# A nanobody against a STAS domain protein

The target was a STAS domain-containing protein from Methylocystaceae, and the sequence used may represent one domain of it. Its site comprised an N-terminal strand, a neighbouring helix and the loop between them.

Target sequence: MITVRLPEILDIRAASPLAAELLHARGNPLTIDASDVAKVGTQCIQVLLSAHATWTADGLPLNVAHPSETLLDALETLGIPFTKISEQESAK

Starting nanobody: QLQLVESGGGLVQAGGSMRLSCAASGSLDGYRIGWHRQAPGKQRELVAAIAGGITLYDDSVKGRFTISRDNTKNTVYLQMNSLKVEDTAVYYCARRRLGDDGPEYWGQGTQVTVSS

Predicted starting complex, target first:
Amino acid sequence: MITVRLPEILDIRAASPLAAELLHARGNPLTIDASDVAKVGTQCIQVLLSAHATWTADGLPLNVAHPSETLLDALETLGIPFTKISEQESAK
Amino acid sequence: QLQLVESGGGLVQAGGSMRLSCAASGSLDGYRIGWHRQAPGKQRELVAAIAGGITLYDDSVKGRFTISRDNTKNTVYLQMNSLKVEDTAVYYCARRRLGDDGPEYWGQGTQVTVSS
């Protein structure tokens, strides 16, 4: 099990490092802590979408925990439901 | 060549705290810096990493360990709280270029011993 913590600023410059760190975590159940996110760009949202699709195809959970208001607002503006970047954890 | 020197290890009681330092010979920009540990009879395992502001933790240390970077000192820290006997290991820092599957380059290691 692995946790990746997102930085405050997820602009275009963060997209490659984010993709690389998520790839290092592949093969594990993953939690993404999004509590500090105060700025997010479309490129980083694309990375999060791709990561969720990858974990789904791998049959492993990826959950976005503590999503900041900024992240939620960005998803809403783009018409992207939260379930496209996060799998709700099942108790069972 | 970016050189790494670990320091800060030693003996500590269970429940205690310790901070490890990984001092780099130059700028950390463009590098992923990771802390790994190797306990007696075990394989080396990743503990935490920092890359471009993104931090990654193995869940065995999440909430107890914090990785951070001070760019003015070219140093990466591992703050270890609520230490357990099973955290006893040699701790190594390693660097790799960001976004690269190339080789990691390792420091010499620092011993951490947690007594019950």

All structures and outcomes described here were predicted by computation, and none was tested experimentally. Residues are numbered sequentially along each chain, without an antibody numbering scheme.

In the starting model, binder residues T55, Y57 and D59 formed backbone hydrogen bonds with target R5, T3 and M1, respectively, laying CDR2 and the adjoining framework along the strand. Binder R32, A51 and I54 met the helix. Each mutant was compared with the baseline, the best design up to that point.

## CDR2 along the helix and strand

With A51S, the binder was predicted to bind less avidly. Its CDR2 alanine had rested against target E21, whereas the serine mutant could not be placed reliably on the target. Serine adds only a hydroxyl, and the contacts did not explain why that mattered. Alanine stayed.

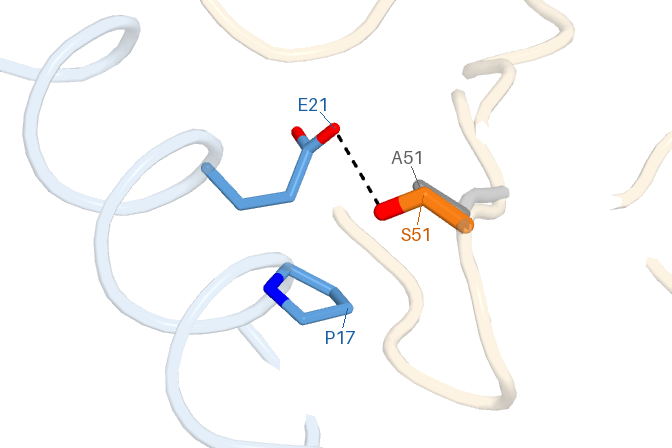
Binder mutation A51S beside target P17 and E21, with the old side chain gray, the new one orange and target residues blue. Here and below, any dashes link polar atoms that lie close in one sampled model; the discussion ignores those that don't recur across predictions.

T55Q gave what was probably a far better binder, according to the prediction. This CDR2 position kept its backbone hydrogen bond to target R5, and the longer glutamine also lay against that arginine. Binder L56 gained contact with target E21 as well. The extra reach plausibly added side-chain packing to an existing strand pairing. T55Q entered the baseline.

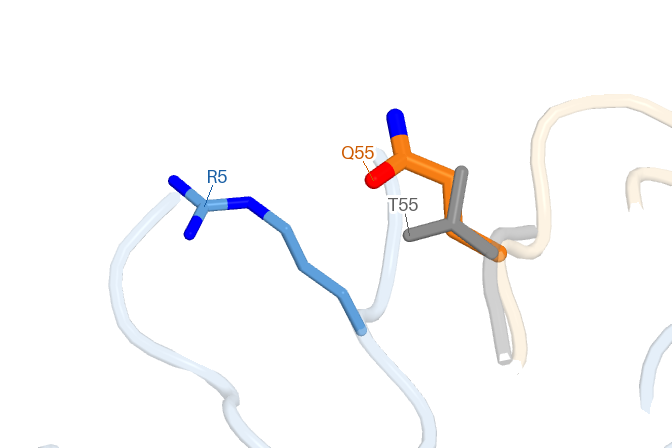
Binder mutation T55Q beside target R5.

For G53L, the predicted consequence for complex formation was a large loss. The CDR2 glycine had only grazed target R5 and P7, and with leucine no dependable complex emerged. The loop may have needed glycine's backbone freedom, or lacked room for a branched side chain. Glycine was retained.

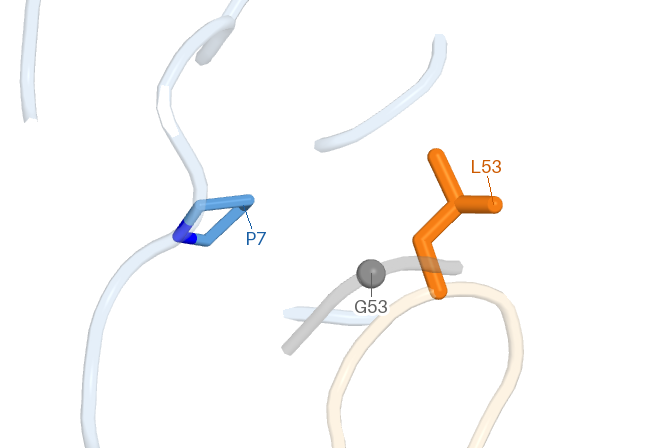
Binder mutation G53L near target P7.

With D58I, the binder was expected to bind much as before. Both residues at this CDR2 position made only glancing contact with target M1. Neighbouring binder D59 lost its packing against target I2 and its hydrogen bonds to T3, suggesting that those interactions were dispensable here. The mutation was not carried forward.

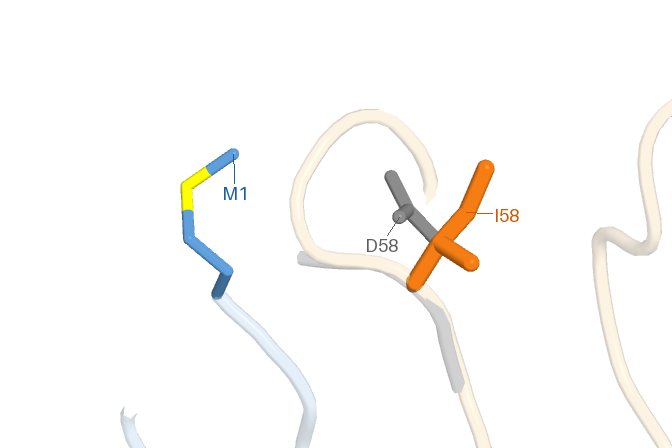
Binder mutation D58I near target M1.

Y57S was modelled as a far worse binder. The backbone hydrogen bond from this CDR2 position to target T3 survived, but binder K62 lost its hydrogen bond to T3, and binder L56 lost contact with target E21. The tyrosine may therefore have helped to position its neighbours, and it was kept.

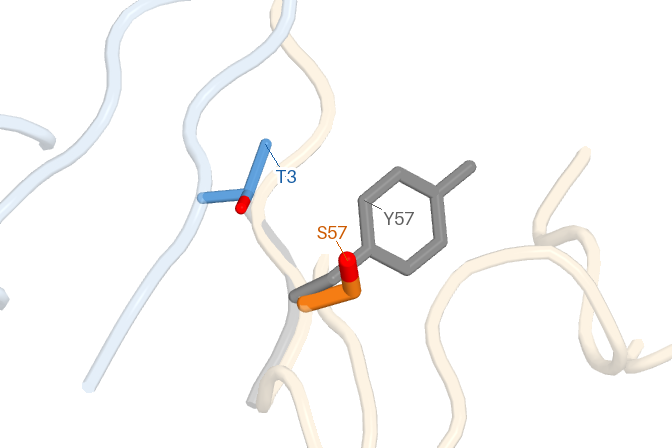
Binder mutation Y57S beside target T3.

## CDR1, CDR3 and the strand pairing

The computed effect of R32S on complex formation was a gain. In CDR1, arginine had lain against target E21 and H24 and formed a salt bridge with E21. Serine made a hydrogen bond to E21 instead, while binder L46 and L56 gained contact with target H24, and binder A51 with target P17. Removing the long side chain apparently let the helix settle against more of the binder, outweighing the lost charge pair. R32S joined T55Q in the baseline.

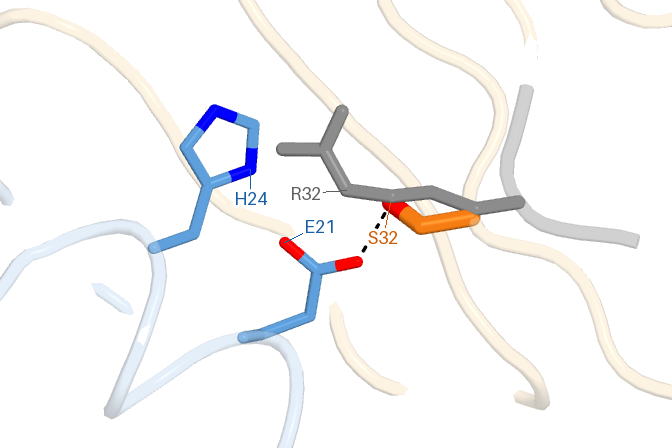
Binder mutation R32S with target E21 and H24.

With Y57P, predicted binding was far weaker. Tyrosine had paired through its backbone with target T3, but the proline mutant had no trustworthy bound arrangement. Proline lacks an amide hydrogen and restricts the backbone, either of which could have disrupted the strand pairing. The baseline stood.

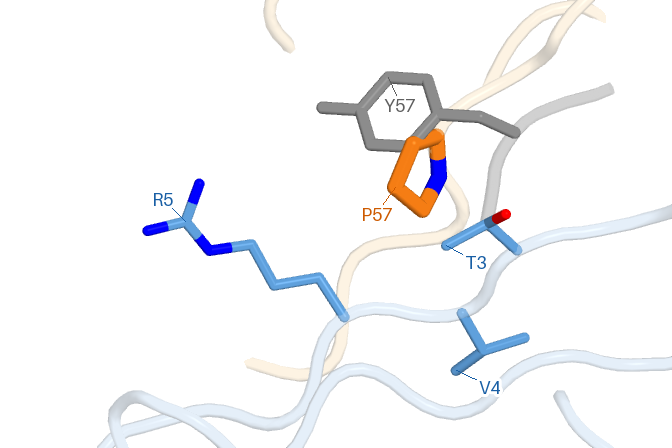
Binder mutation Y57P alongside target T3, V4 and R5.

R96Y was probably a neutral change for predicted binding. The CDR3 arginine had both touched target H24 and hydrogen-bonded to it, whereas tyrosine preserved only the packing. The hydrogen bond may have contributed little, or the aromatic ring may have compensated for it. Arginine remained.

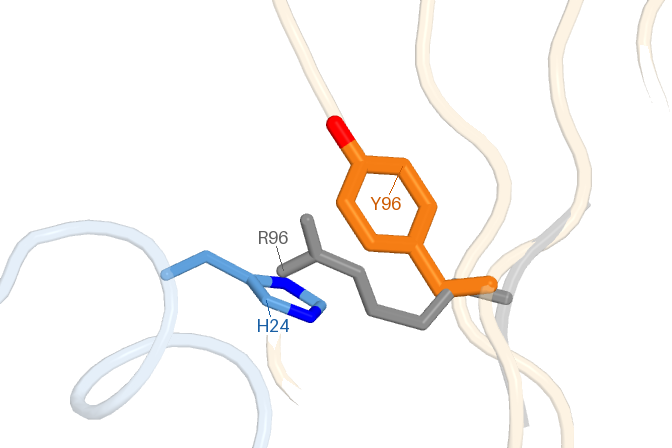
Binder mutation R96Y beside target H24.

## CDR2 side chains across the site

For I54W, the modelled result was a large loss in complex formation. Binder I54 had nestled among target P7, P17, L18 and E21, where the loop meets the helix. With tryptophan, the binder's placement became uncertain. This largely nonpolar recess seemed to suit a compact aliphatic group better than a broad double ring, and isoleucine was kept.

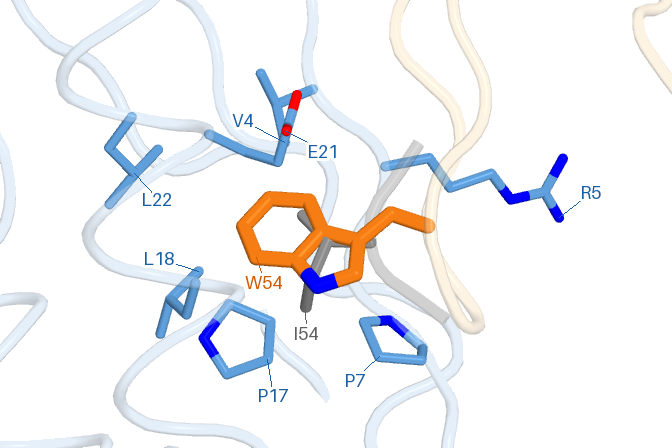
Binder mutation I54W among target residues including P7, P17, L18 and E21.

With A51Y, the binder was predicted to hold the target about as well as before. Tyrosine kept alanine's contacts with target P17 and E21 and reached A20, but binder L98 in CDR3 lost contact with target S16 and P17. One patch of helix packing seemed to have been traded for another, and the mutation was not adopted.

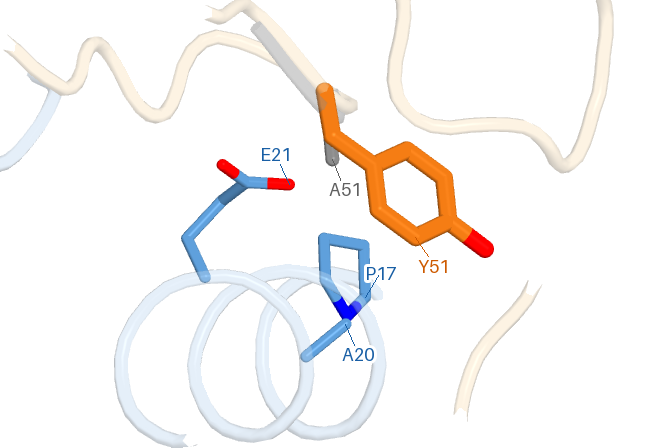
Binder mutation A51Y against target P17, A20 and E21.

Y57R yielded a predicted worse binder. Arginine maintained the backbone bond to target T3, but the hydrogen bond from binder K62 to T3 disappeared, as it had with serine. A long, flexible side chain perhaps replaced only part of the support given by the ring. Tyrosine stayed.

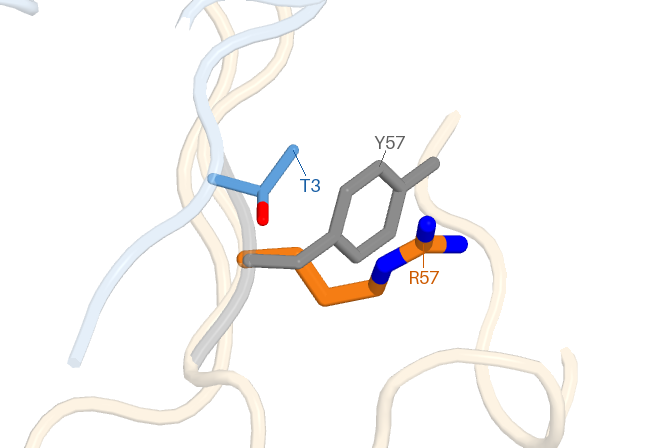
Binder mutation Y57R beside target T3.

The expected consequence of L56Y for binding was a large loss. Binder L56 had bridged target I2 and V4 on the strand and E21, H24 and A25 on the helix. The tyrosine mutant found no convincing position on the target, possibly because its longer, rigid, polar-tipped side chain could not fit between the two. Leucine was retained.

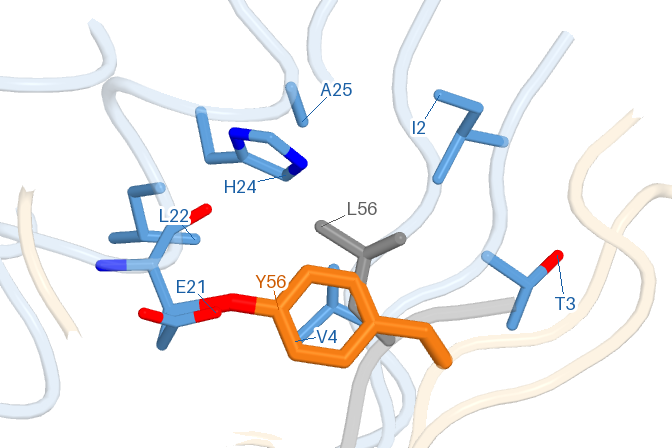
Binder mutation L56Y among target residues including I2, V4, E21, H24 and A25.

With I54D, the binder was computed to bind far less avidly. Isoleucine's packing against target P7, P17, L18 and E21 gave way to an unreliable model of the complex. Aspartate would have brought a negative charge into nonpolar surroundings and close to E21, a likely reason for the loss. The baseline was unchanged.

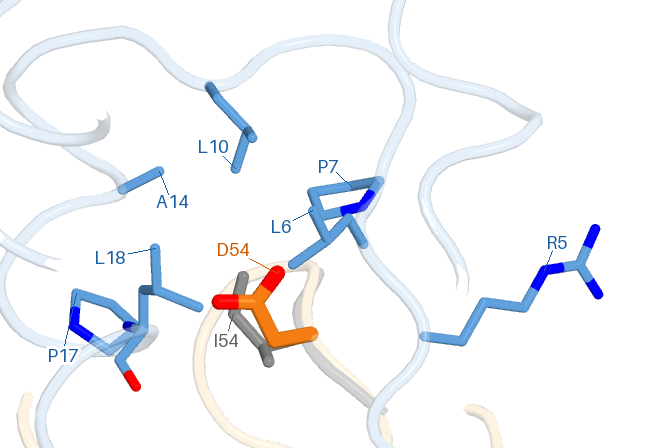
Binder mutation I54D, laid onto the earlier design's pose, near target residues including P7, P17 and L18.

A51S, now made on the baseline carrying T55Q and R32S, was predicted to be about neutral. Serine touched target P17 and E21 just as alanine did. The same mutation had harmed the starting design, so its effect depended on context; perhaps the better-packed interface could absorb a small disturbance. Alanine was kept.

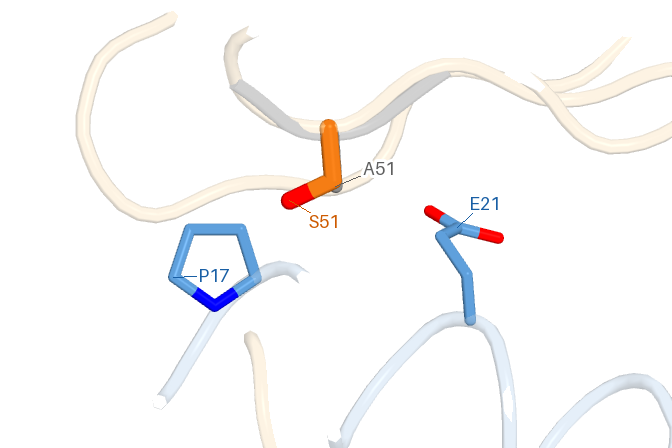
Binder mutation A51S with target P17 and E21.

For I54Y, the predicted effect on complex formation was a large loss. Tyrosine retained isoleucine's partners, added target L6 and L10, and hydrogen-bonded to the backbone of target A14. However, binder S32 lost its hydrogen bond to target E21, and binder L46 and A51 parted from target H24 and P17, respectively. The larger ring may have won its local contacts by levering the binder away from the helix. Isoleucine stayed.

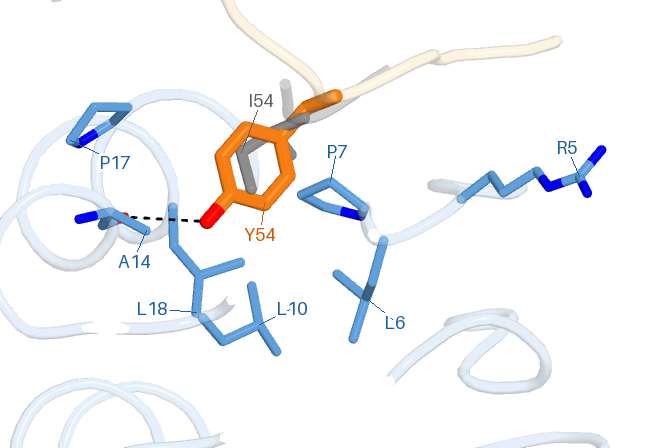
Binder mutation I54Y among target residues including L6, P7, L10, A14, P17 and L18.

With Y57W, the binder was expected to bind less tightly. Tryptophan preserved the backbone bond to target T3 and added packing against target T3 and R5, so the contacts did not account for the decline. Aromatic character alone was evidently insufficient, and tyrosine was retained.

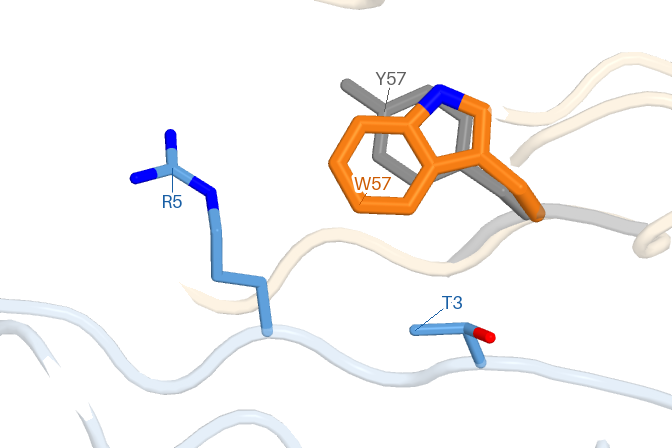
Binder mutation Y57W beside target T3 and R5.

## The interface as a whole

The best design carried R32S and T55Q. It was predicted to bind far better than the starting nanobody, and its interface was modelled with confidence.

Final nanobody: QLQLVESGGGLVQAGGSMRLSCAASGSLDGYSIGWHRQAPGKQRELVAAIAGGIQLYDDSVKGRFTISRDNTKNTVYLQMNSLKVEDTAVYYCARRRLGDDGPEYWGQGTQVTVSS

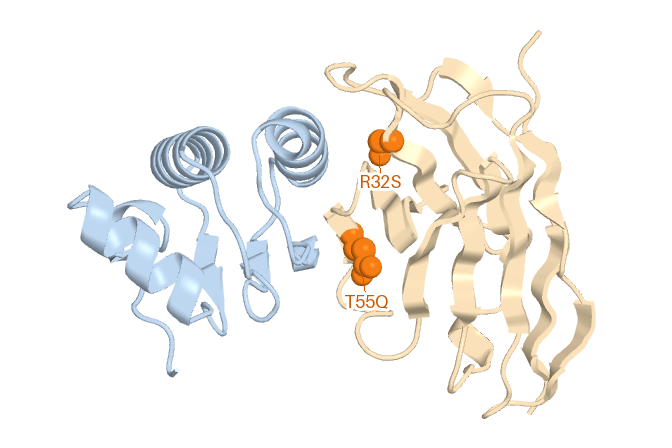
The whole final complex, with the target pale blue, the binder pale orange and the side chains changed by R32S and T55Q as orange spheres.

The predictions favored a binder that paired with the target strand through the backbones of positions 55, 57 and 59. Glutamine at 55 added packing against target R5, and tyrosine at 57 outperformed every replacement tried. Medium-sized aliphatic residues, I54 and L56, linked the target's loop and strand to its helix. At binder position 32, a small hydrogen-bonding serine was preferred to arginine opposite target E21. Binder positions 58 and 96 tolerated the mutations tried, as did 51 once R32S and T55Q were present.

The predictions argued against aromatic bulk at binder positions 54 and 56, negative charge at 54, leucine in place of G53, and the replacement of Y57, especially by serine or proline. They favored side chains that let the binder lie against both strand and helix over those that merely added contacts at one spot.